Researcher: The target is a DUF4826 domain-containing protein from Ferrimonas: MTEQANVEQQQAAWVREQFQKANKFMAEKGILPGKVIMKESRHLAPMIAIWKIEENGPRKRRYWVLSGDLPTDMVAESAAPNARELVRHFSLSWQMKAENLLQSQDPTQQQMARLLINRAEGLGQMHRDDRIWGDMPMVS

The starting antibody Fv, numbered sequentially along each chain, is: VH: EVQLVESGGGLIQPGGSLRLSCAASGLTVSSNYMHWVRQAPGKGLEWVSVLYKDGKTEYADSVKGRFTISRNNSKNTLYLQMNSLRAEDTAIYYCAREKIRAFESWGQGTLVTVSS VL: DIQMTQSPSSVSASVGDRVTITCRASQGLFWWLAWYQQKPGKAPQLLIYAISYLASGVPPRFSGSGSGTDFTLTITSLQPEDFASYYCQQDLPGSPPTFGGGTKVEIK

The two are predicted to dock like this:
């Protein structure tokens, strides 16, 4: 009971931190974050949080935002039908982004490319794993 | 509090059979990925089998065809039926609950000795 | 199957020492690397999961690091209760779980 309650508190705090990261990322892209579509958002602390967020604006556009132990990124809602397929989307798109960064002579861009490759491979493995998706909690 | 309690170990001759049980409390066996992991005396750990929530099973090559993992949901108990036992199957057998692809909870183990 | 090579096989250390244990996988693991502590006559206990995340109740003197195929468990100030065997474990999706051969940490 006490150990279970402490784990739940730690996960909730981590999820709140990831939500703040996602909102900050959207704001940096010029998109005012609005409501979270909780039924389609997922997390697996401490690795990833997957957010579907509707902008606070007249068009009410929806976006997927990915955060966690990886670079924060976002795409339009239409890029994936659900959280599981969103992970596959970022796995593929980050491999392409990394190829472009590796062509740079800038050591900082090359270091980012290696991180993206590593995390993209992990996302691809996660996408294929039925056990993880059977356990993944909804955002609350 | 999660508790996993193995039983059914003992001394058996080669070619014999045993059924191990793992009684669970604090978790529901059918709602978790449940495993058997063994450890030969003085040796390291060896994964044996997994039972998925949906009933799928996987086995280590060393036991495939001889061992069967199963559960009884009304008793909240995991089982390992071991047939055609060999000397190399001698080990402490643990049941374990997987969480985030790591063995988060373990029982105390039950010893199986296969000797003539 | 993914082979896990763990070193050293044993280490003699004193209370307060820093201990480093390494684990090498035959292919990249990404997040799917865990560490276990096993005291004599007891079941293993989860110490670290997803390379670097401490399991509940694990003191902060334990840390995990690494990426790709090379991983490290570090105990920054060894305590009397830390004399035990330590195992790394991979569970890469699509492969059966496998463990390193273990490292016995003994009192000098």
């Amino acid at each position: 009971m006490t150990e279970q309650a402490n784990v739940e508190q730690q996960q909730a705090a981590w999820v709140r931190e990831q939500f703040q990261k996602a909102n900050k990322f959207m704001a940096e892209k010029g998109i005012l974050p609005g409501k979270v579509i909780m039924k389609e958002s997922r997390h697996l602390a401490p690795m990833i949080a997957i957010w579907k967020i509707e902008e606070n604006g007249p068009r009410k556009r929806r976006y997927w935002v990915l955060s966690g132990d990886l670079p924060t990124d976002m795409v339009a809602e239409s890029a994936a039908p659900n959280a599981r397929e969103l992970v596959r989307h970022f796995s593929l798109s980050w491999q392409m982004k990394a190829e472009n960064l590796l062509q740079s002579q800038d050591p900082t861009q090359q270091q980012m490319a290696r991180l993206l490759i590593n995390r993209a491979e992990g996302l691809g493995q996660m996408h294929r794993d039925d056990r993880i998706w059977g356990d993944m909690p909804m955002v609350s | 509090e999660v508790q996993l309690v193995e039983s059914g170990g003992g001394l058996i001759q080669p070619g014999g059979s045993l059924r191990l049980s793992c009684a669970a409390s604090g978790l529901t066996v059918s709602s978790n990925y449940m495993h058997w992991v063994r450890q030969a005396p003085g040796k390291g750990l060896e994964w044996v089998s997994v039972l998925y929530k949906d009933g799928k099973t996987e086995y280590a090559d060393s036991v495939k065809g001889r061992f069967t993992i199963s559960r009884n949901n009304s008793k909240n108990t995991l089982y390992l039926q071991m047939n055609s036992l060999r000397a190399e199957d001698t080990a402490i057998y643990y049941c374990a609950r997987e969480k985030i692809r790591a063995f988060e909870s373990w029982g105390q183990g039950t010893l199986v000795t296969v000797s003539s | 199957d993914i082979q896990m090579t763990q070193s050293p096989s044993s280490v003699s250390a004193s209370v307060g020492d820093r201990v480093t244990i390494t684990c090498r996988a035959s292919q990249g693991l990404f997040w799917w690397l865990a560490w276990y502590q096993q005291k004599p006559g007891k079941a293993p206990q989860l110490l670290i999961y997803a390379i670097s995340y401490l399991a509940s109740g694990v003191p902060p003197r334990f840390s995990g690091s690494g990426s790709g195929t090379d991983f490290t468990l570090t105990i920054t100030s060894l305590q009397p209760e830390d004399f035990a065997s330590y195992y790394c474990q991979q569970d890469l999706p699509g492969s059966p779980p496998t463990f390193g051969g273990g490292t016995k940490v003994e009192i000098k």

Modeller: Every structure and outcome here is a model's prediction, unverified by measurement.

Researcher: Heavy-chain Tyr52 rests against target Arg131, and heavy-chain Lys56 grazes target Asp130. Do Tyr52→Ser and Lys56→Arg together make binding less effective?

Modeller: Yes, less effective in the prediction. No reliable pose emerges, and neither mutation can be blamed individually.

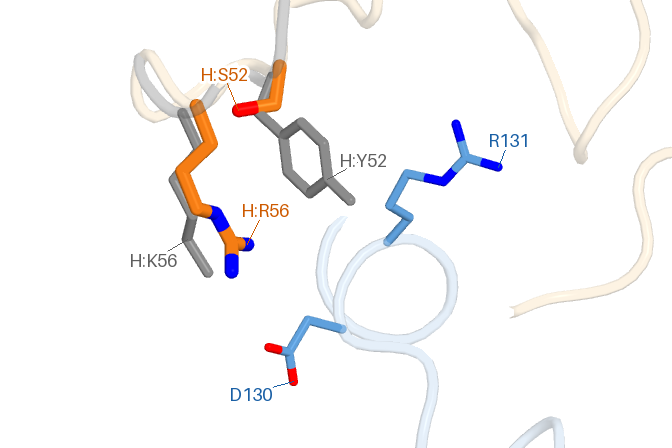
Heavy-chain Tyr52→Ser and Lys56→Arg, with old side chains gray, new ones orange, and target Asp130 and Arg131 blue. Dashes in these pictures mark polar contacts in a single prediction; the text counts only contacts that most of the models share.

Researcher: Does heavy-chain Tyr52→Leu alone, at that Arg131 contact, tighten or loosen the modelled complex?

Modeller: Neither, so the baseline stays. Leucine also meets target Arg131, suggesting the ring is dispensable.

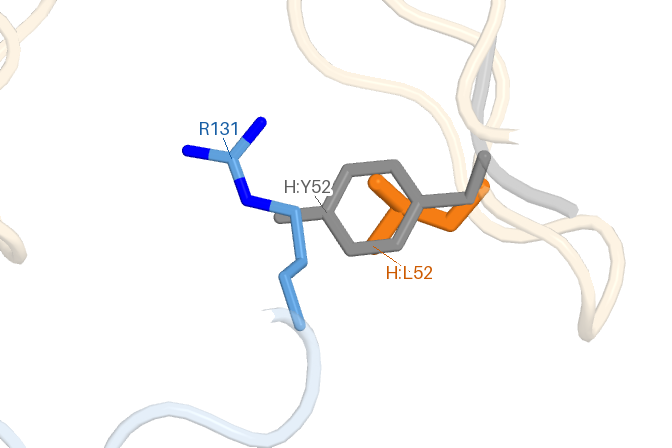
Heavy-chain Tyr52→Leu beside target Arg131.

Researcher: Heavy-chain Arg101 forms a salt bridge with target Asp129, touches Ile132 and lies near the like-charged Arg131. Is Arg101→Gln expected to keep, gain or lose binding?

Modeller: Likely to keep it, leaving the baseline unchanged. Glutamine lies against target Leu44 and Met47 instead. Relief from charge repulsion may offset the lost bridge.

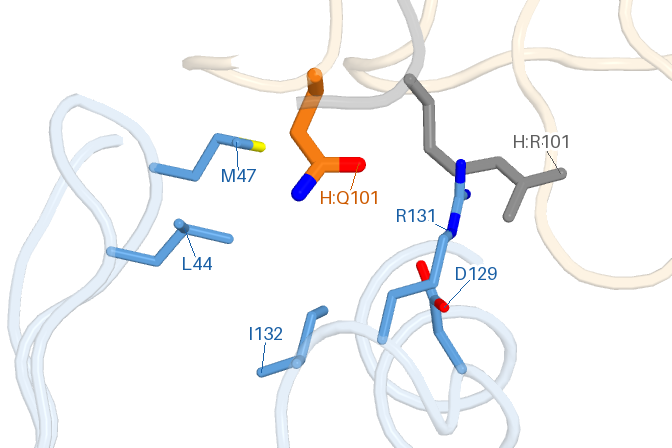
Heavy-chain Arg101→Gln with target Leu44, Met47, Asp129, Arg131 and Ile132.

Researcher: Light-chain Ser52 has no stable contact, while Tyr53 rests on target Pro46. How does Ser52→Thr with Tyr53→Phe stack up against the baseline?

Modeller: Ahead on predicted binding, and both carry forward. Threonine grazes target Pro46, and phenylalanine covers Ala45 and Pro46. That nonpolar patch may suit the pair, though their contributions cannot be separated.

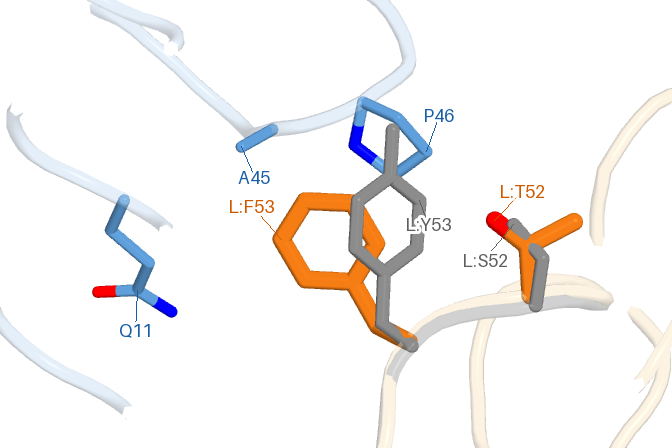
Light-chain Ser52→Thr and Tyr53→Phe near target Gln11, Ala45 and Pro46, with the old binder overlaid on the new pose.

Researcher: Do heavy-chain Tyr52→Ile, at target Arg131, and light-chain Thr52→Val, at the edge of target Pro46, weaken binding?

Modeller: Yes, predicted binding is far weaker. Without a dependable pose, contacts cannot explain why.

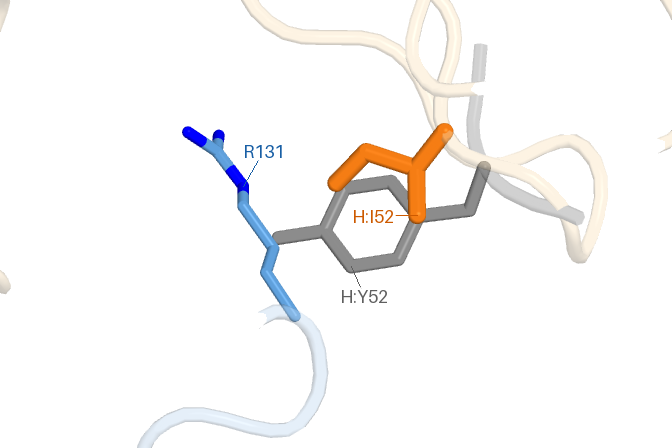
Heavy-chain Tyr52→Ile beside target Arg131.

Researcher: Heavy-chain His35 only brushes target Arg131. Does His35→Asp tighten or loosen the complex?

Modeller: It tightens the modelled complex and joins the baseline. Aspartate also just brushes Arg131, but its negative charge plausibly complements the arginine. Heavy-chain Tyr33 and Ile100 gain contacts with target Asp135, while light-chain Asp91 loses its salt bridge to target Arg131.

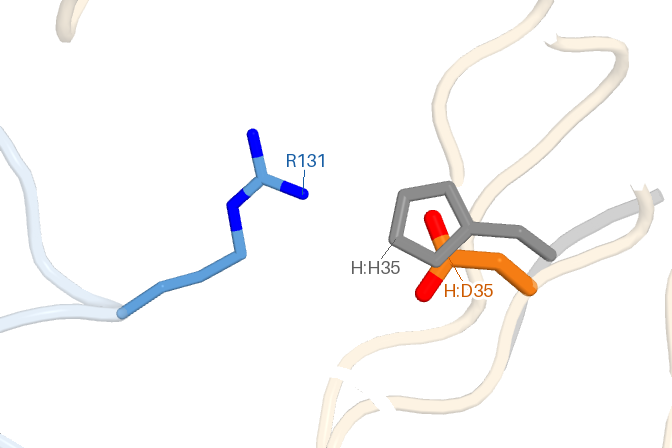
Heavy-chain His35→Asp beside target Arg131.

Researcher: Light-chain Phe53 now contacts target Gln10, Gln11, Trp14, Ala45 and Pro46. Should I expect Phe53→Gly to keep, gain or lose binding?

Modeller: Expect it to lose binding. Glycine hardly reaches Pro46, and having no side chain at all may leave the loop too flexible.

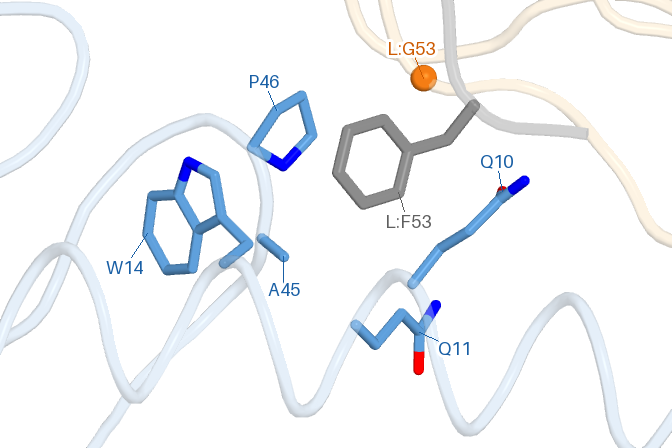
Light-chain Phe53→Gly with target Gln10, Gln11, Trp14, Ala45 and Pro46.

Researcher: Light-chain Phe30 lies against target Asn118, Glu121, Gly122 and Gln125, and light-chain framework Tyr49 hydrogen-bonds to target Gln11. How does Phe30→Trp with Tyr49→Lys compare with the baseline?

Modeller: Far ahead in the prediction, and both are kept. Tryptophan settles against target Met47, Asp69, Leu70, Arg119 and Gly122, hydrogen-bonding to Asp69, while lysine makes no lasting contact. The larger ring and its NH donor plausibly help, but neither mutation appears alone.

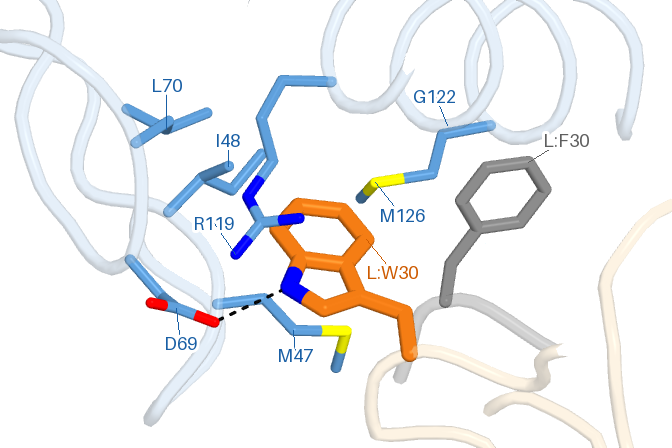
Light-chain Phe30→Trp with target Met47, Ile48, Asp69, Leu70, Arg119, Gly122 and Met126.

Researcher: Heavy-chain Tyr52 still meets target Arg131, and light-chain Phe53 covers target Gln11, Ala45 and Pro46. Do Tyr52→Val and Phe53→Tyr make the binder less effective?

Modeller: No, about equally effective in the model, and the baseline stands. Both replacements retain those contacts, which may explain the tolerance.

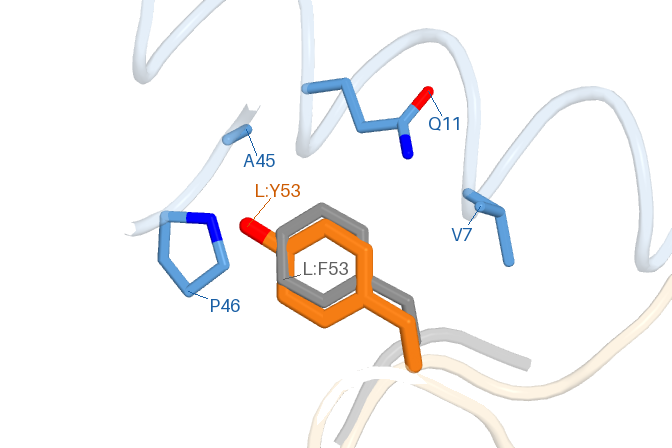
Light-chain Phe53→Tyr with target Val7, Gln11, Ala45 and Pro46.

Researcher: Heavy-chain Glu98 forms a salt bridge with target Arg131. Does Glu98→Met, combined with light-chain Phe53→Met at the target's Pro46 patch, tighten or loosen the complex?

Modeller: It greatly loosens the modelled complex. Heavy-chain Met98 touches Arg131 without pairing charges, and light-chain Met53 keeps target Gln11 and Pro46 but loses Ala45. The missing bridge is a plausible cause, though the second mutation confounds it.

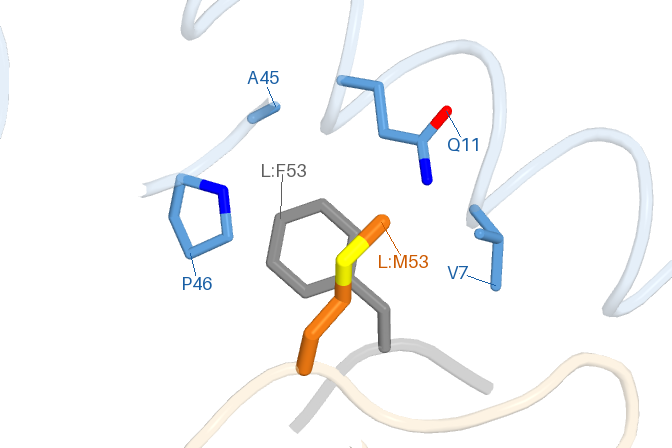
Light-chain Phe53→Met with target Val7, Gln11, Ala45 and Pro46.

Researcher: Is light-chain Phe53→Thr, replacing the ring against target Gln11, Ala45 and Pro46, expected to keep, gain or lose binding?

Modeller: It is predicted to gain binding and becomes the baseline. Threonine merely skims Gln11, so the contacts do not explain the gain.

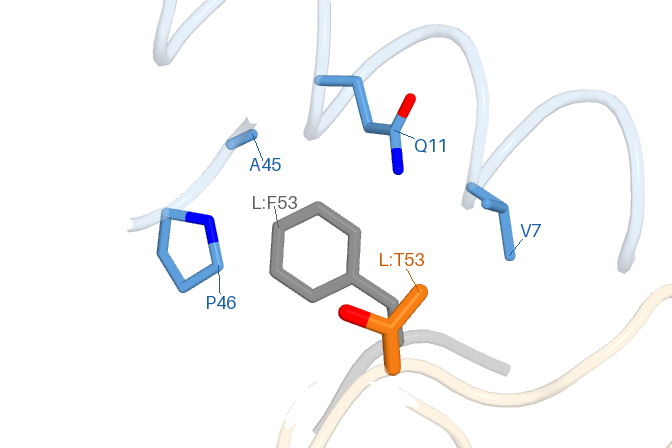
Light-chain Phe53→Thr with target Val7, Gln11, Ala45 and Pro46.

Researcher: Light-chain Trp30 sits against target Met47, Ile48 and Leu70 and hydrogen-bonds to Asp69, while light-chain Ser95 has no regular partner. Where does Trp30→Phe with Ser95→Asp stand against the baseline?

Modeller: Behind it on computed binding. Phenylalanine returns to the target helix around Gly122, losing the Asp69 bond, and the new aspartate finds no steady partner. This again suggests tryptophan matters, although the added charge could contribute.

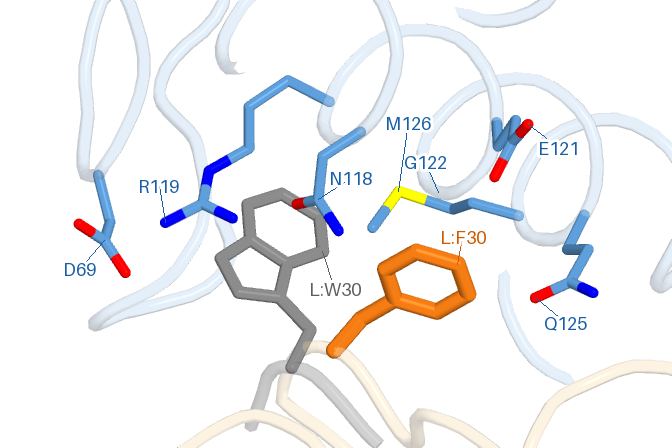
Light-chain Trp30→Phe with target Asp69, Asn118, Glu121, Gly122 and Gln125.

Researcher: Heavy-chain Ile100 contacts target Leu44, Ile132 and Asp135. Does Ile100→Leu weaken binding?

Modeller: No, predicted binding is about equal, and isoleucine stays. Leucine reaches the same residues, so similar hydrophobic bulk seems sufficient.

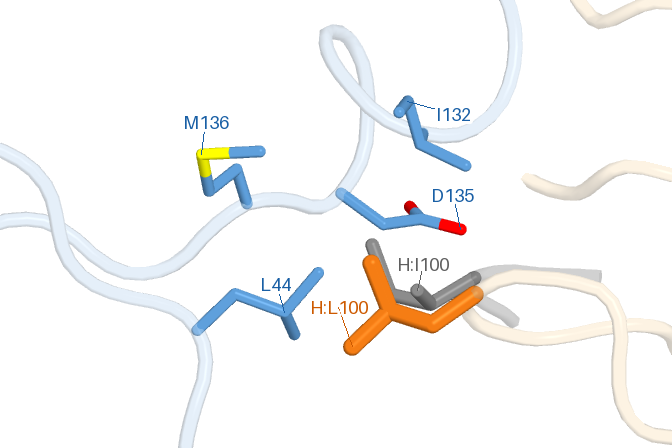
Heavy-chain Ile100→Leu with target Leu44, Ile132, Asp135 and Met136.

Researcher: Does heavy-chain Glu98→Trp, replacing the salt-bridge partner of target Arg131, tighten or loosen the modelled complex?

Modeller: It loosens it greatly. Tryptophan contacts target Arg131, Ile132 and Asp135 but supplies no charge, and heavy-chain Arg101 loses its bridge to target Asp129. Heavy-chain Asp35 now pairs with Arg131, apparently without making up for the disrupted network.

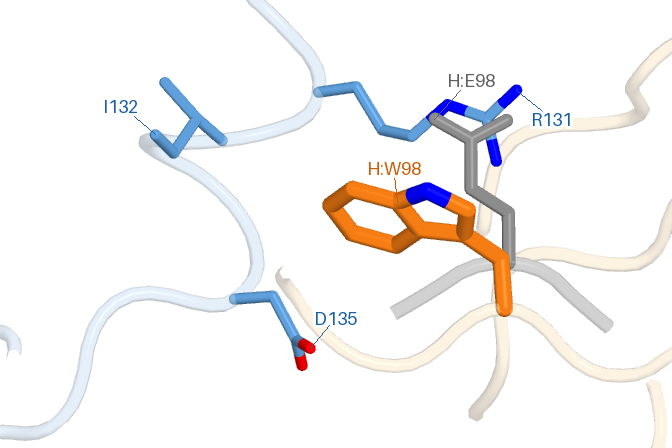
Heavy-chain Glu98→Trp with target Arg131, Ile132 and Asp135.

Researcher: Heavy-chain Arg101 bridges to target Asp129 and leans on Arg131 and Ile132. Would Arg101→Lys keep, gain or lose binding?

Modeller: It is expected to keep it, so arginine remains. Lysine preserves the bridge and the Ile132 contact, probably filling much the same role.

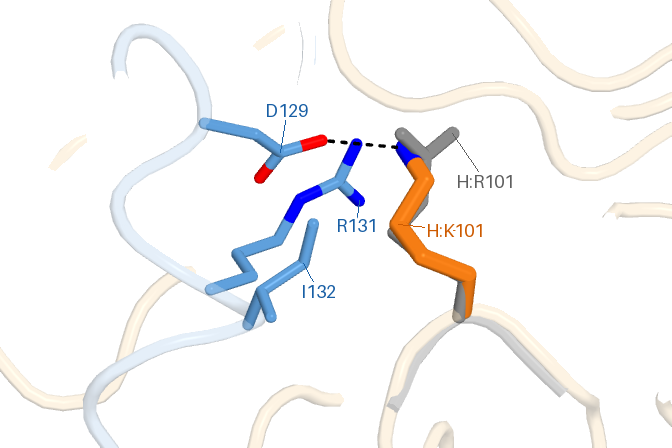
Heavy-chain Arg101→Lys with target Asp129, Arg131 and Ile132.

Researcher: How does heavy-chain Ile100→Arg, at the contact with target Leu44, Ile132 and Asp135, stack up against the baseline?

Modeller: Behind it in the model. Arginine keeps Leu44 and hydrogen-bonds to the Asp135 backbone, but loses Ile132. A charge probably suits this largely hydrophobic spot poorly.

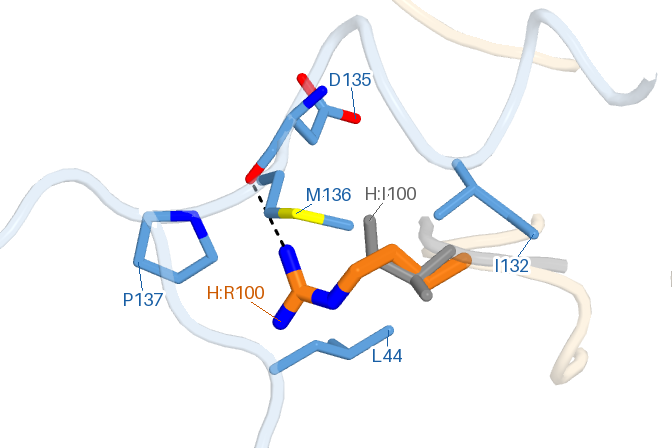
Heavy-chain Ile100→Arg with target Leu44, Ile132, Asp135, Met136 and Pro137.

Researcher: Heavy-chain Tyr33 rests on target Arg131, and heavy-chain Lys53 forms a salt bridge with target Asp135. Do Tyr33→Arg and Lys53→Ile make binding less effective?

Modeller: Yes, far less effective in the prediction, with no trustworthy pose for the variant. Repulsion from Arg131, loss of the bridge, or both could be responsible.

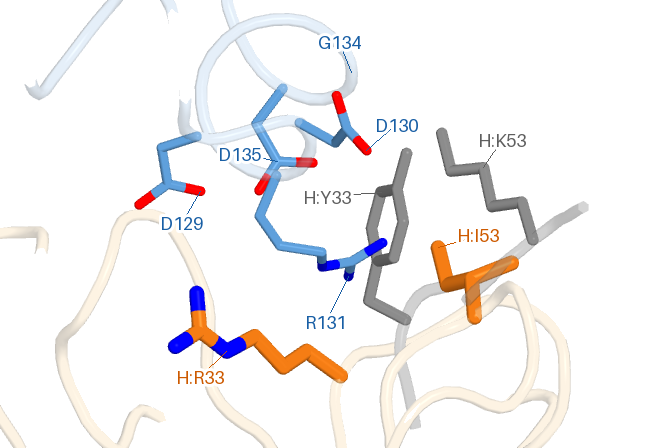
Heavy-chain Tyr33→Arg and Lys53→Ile with target Asp129, Asp130, Arg131, Gly134 and Asp135.

Researcher: Which design comes out best overall?

Modeller: The one carrying heavy-chain His35→Asp and light-chain Phe30→Trp, Tyr49→Lys, Ser52→Thr and Tyr53→Thr. It is predicted to bind far better than the start, with a confidently modelled interface.

Its sequence is: VH: EVQLVESGGGLIQPGGSLRLSCAASGLTVSSNYMDWVRQAPGKGLEWVSVLYKDGKTEYADSVKGRFTISRNNSKNTLYLQMNSLRAEDTAIYYCAREKIRAFESWGQGTLVTVSS VL: DIQMTQSPSSVSASVGDRVTITCRASQGLWWWLAWYQQKPGKAPQLLIKAITTLASGVPPRFSGSGSGTDFTLTITSLQPEDFASYYCQQDLPGSPPTFGGGTKVEIK

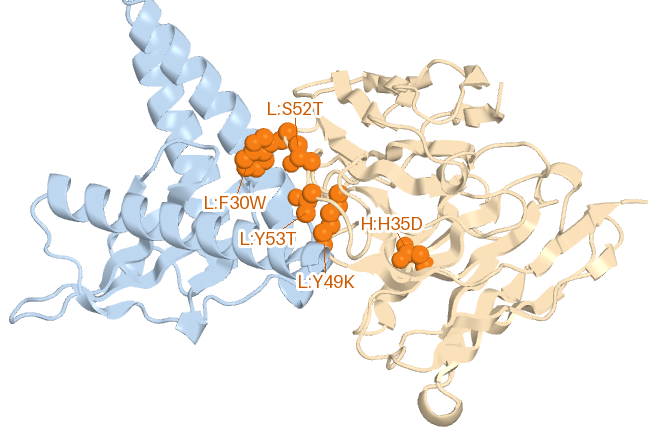
The final complex, with the target pale blue, the binder pale orange and side chains that differ from the start as orange spheres.

Researcher: What does this target want from a binder?

Modeller: The predictions favor acidic residues around target Arg131, namely heavy-chain Glu98 and Asp35, with heavy-chain Tyr33, Val50 and Tyr52 lying against the arginine. Heavy-chain Lys53, Lys56 and Arg101 pair with target Asp135, Asp130 and Asp129 respectively, although position 101 also accepts lysine or glutamine. Heavy-chain position 100 favors isoleucine or leucine against target Leu44 and Ile132.

On the light chain, they favor Trp30 alongside Trp31 and Trp32 around target Met47, with the first two hydrogen-bonding to target Asp69. Light-chain position 53 needs no ring and does best with threonine.

They argue against glycine there, arginine at heavy-chain position 100, and bulky neutral replacements for heavy-chain Glu98. Replacing light-chain Trp30, or heavy-chain Tyr33 and Lys53, also looks risky, though that evidence comes only from paired mutations.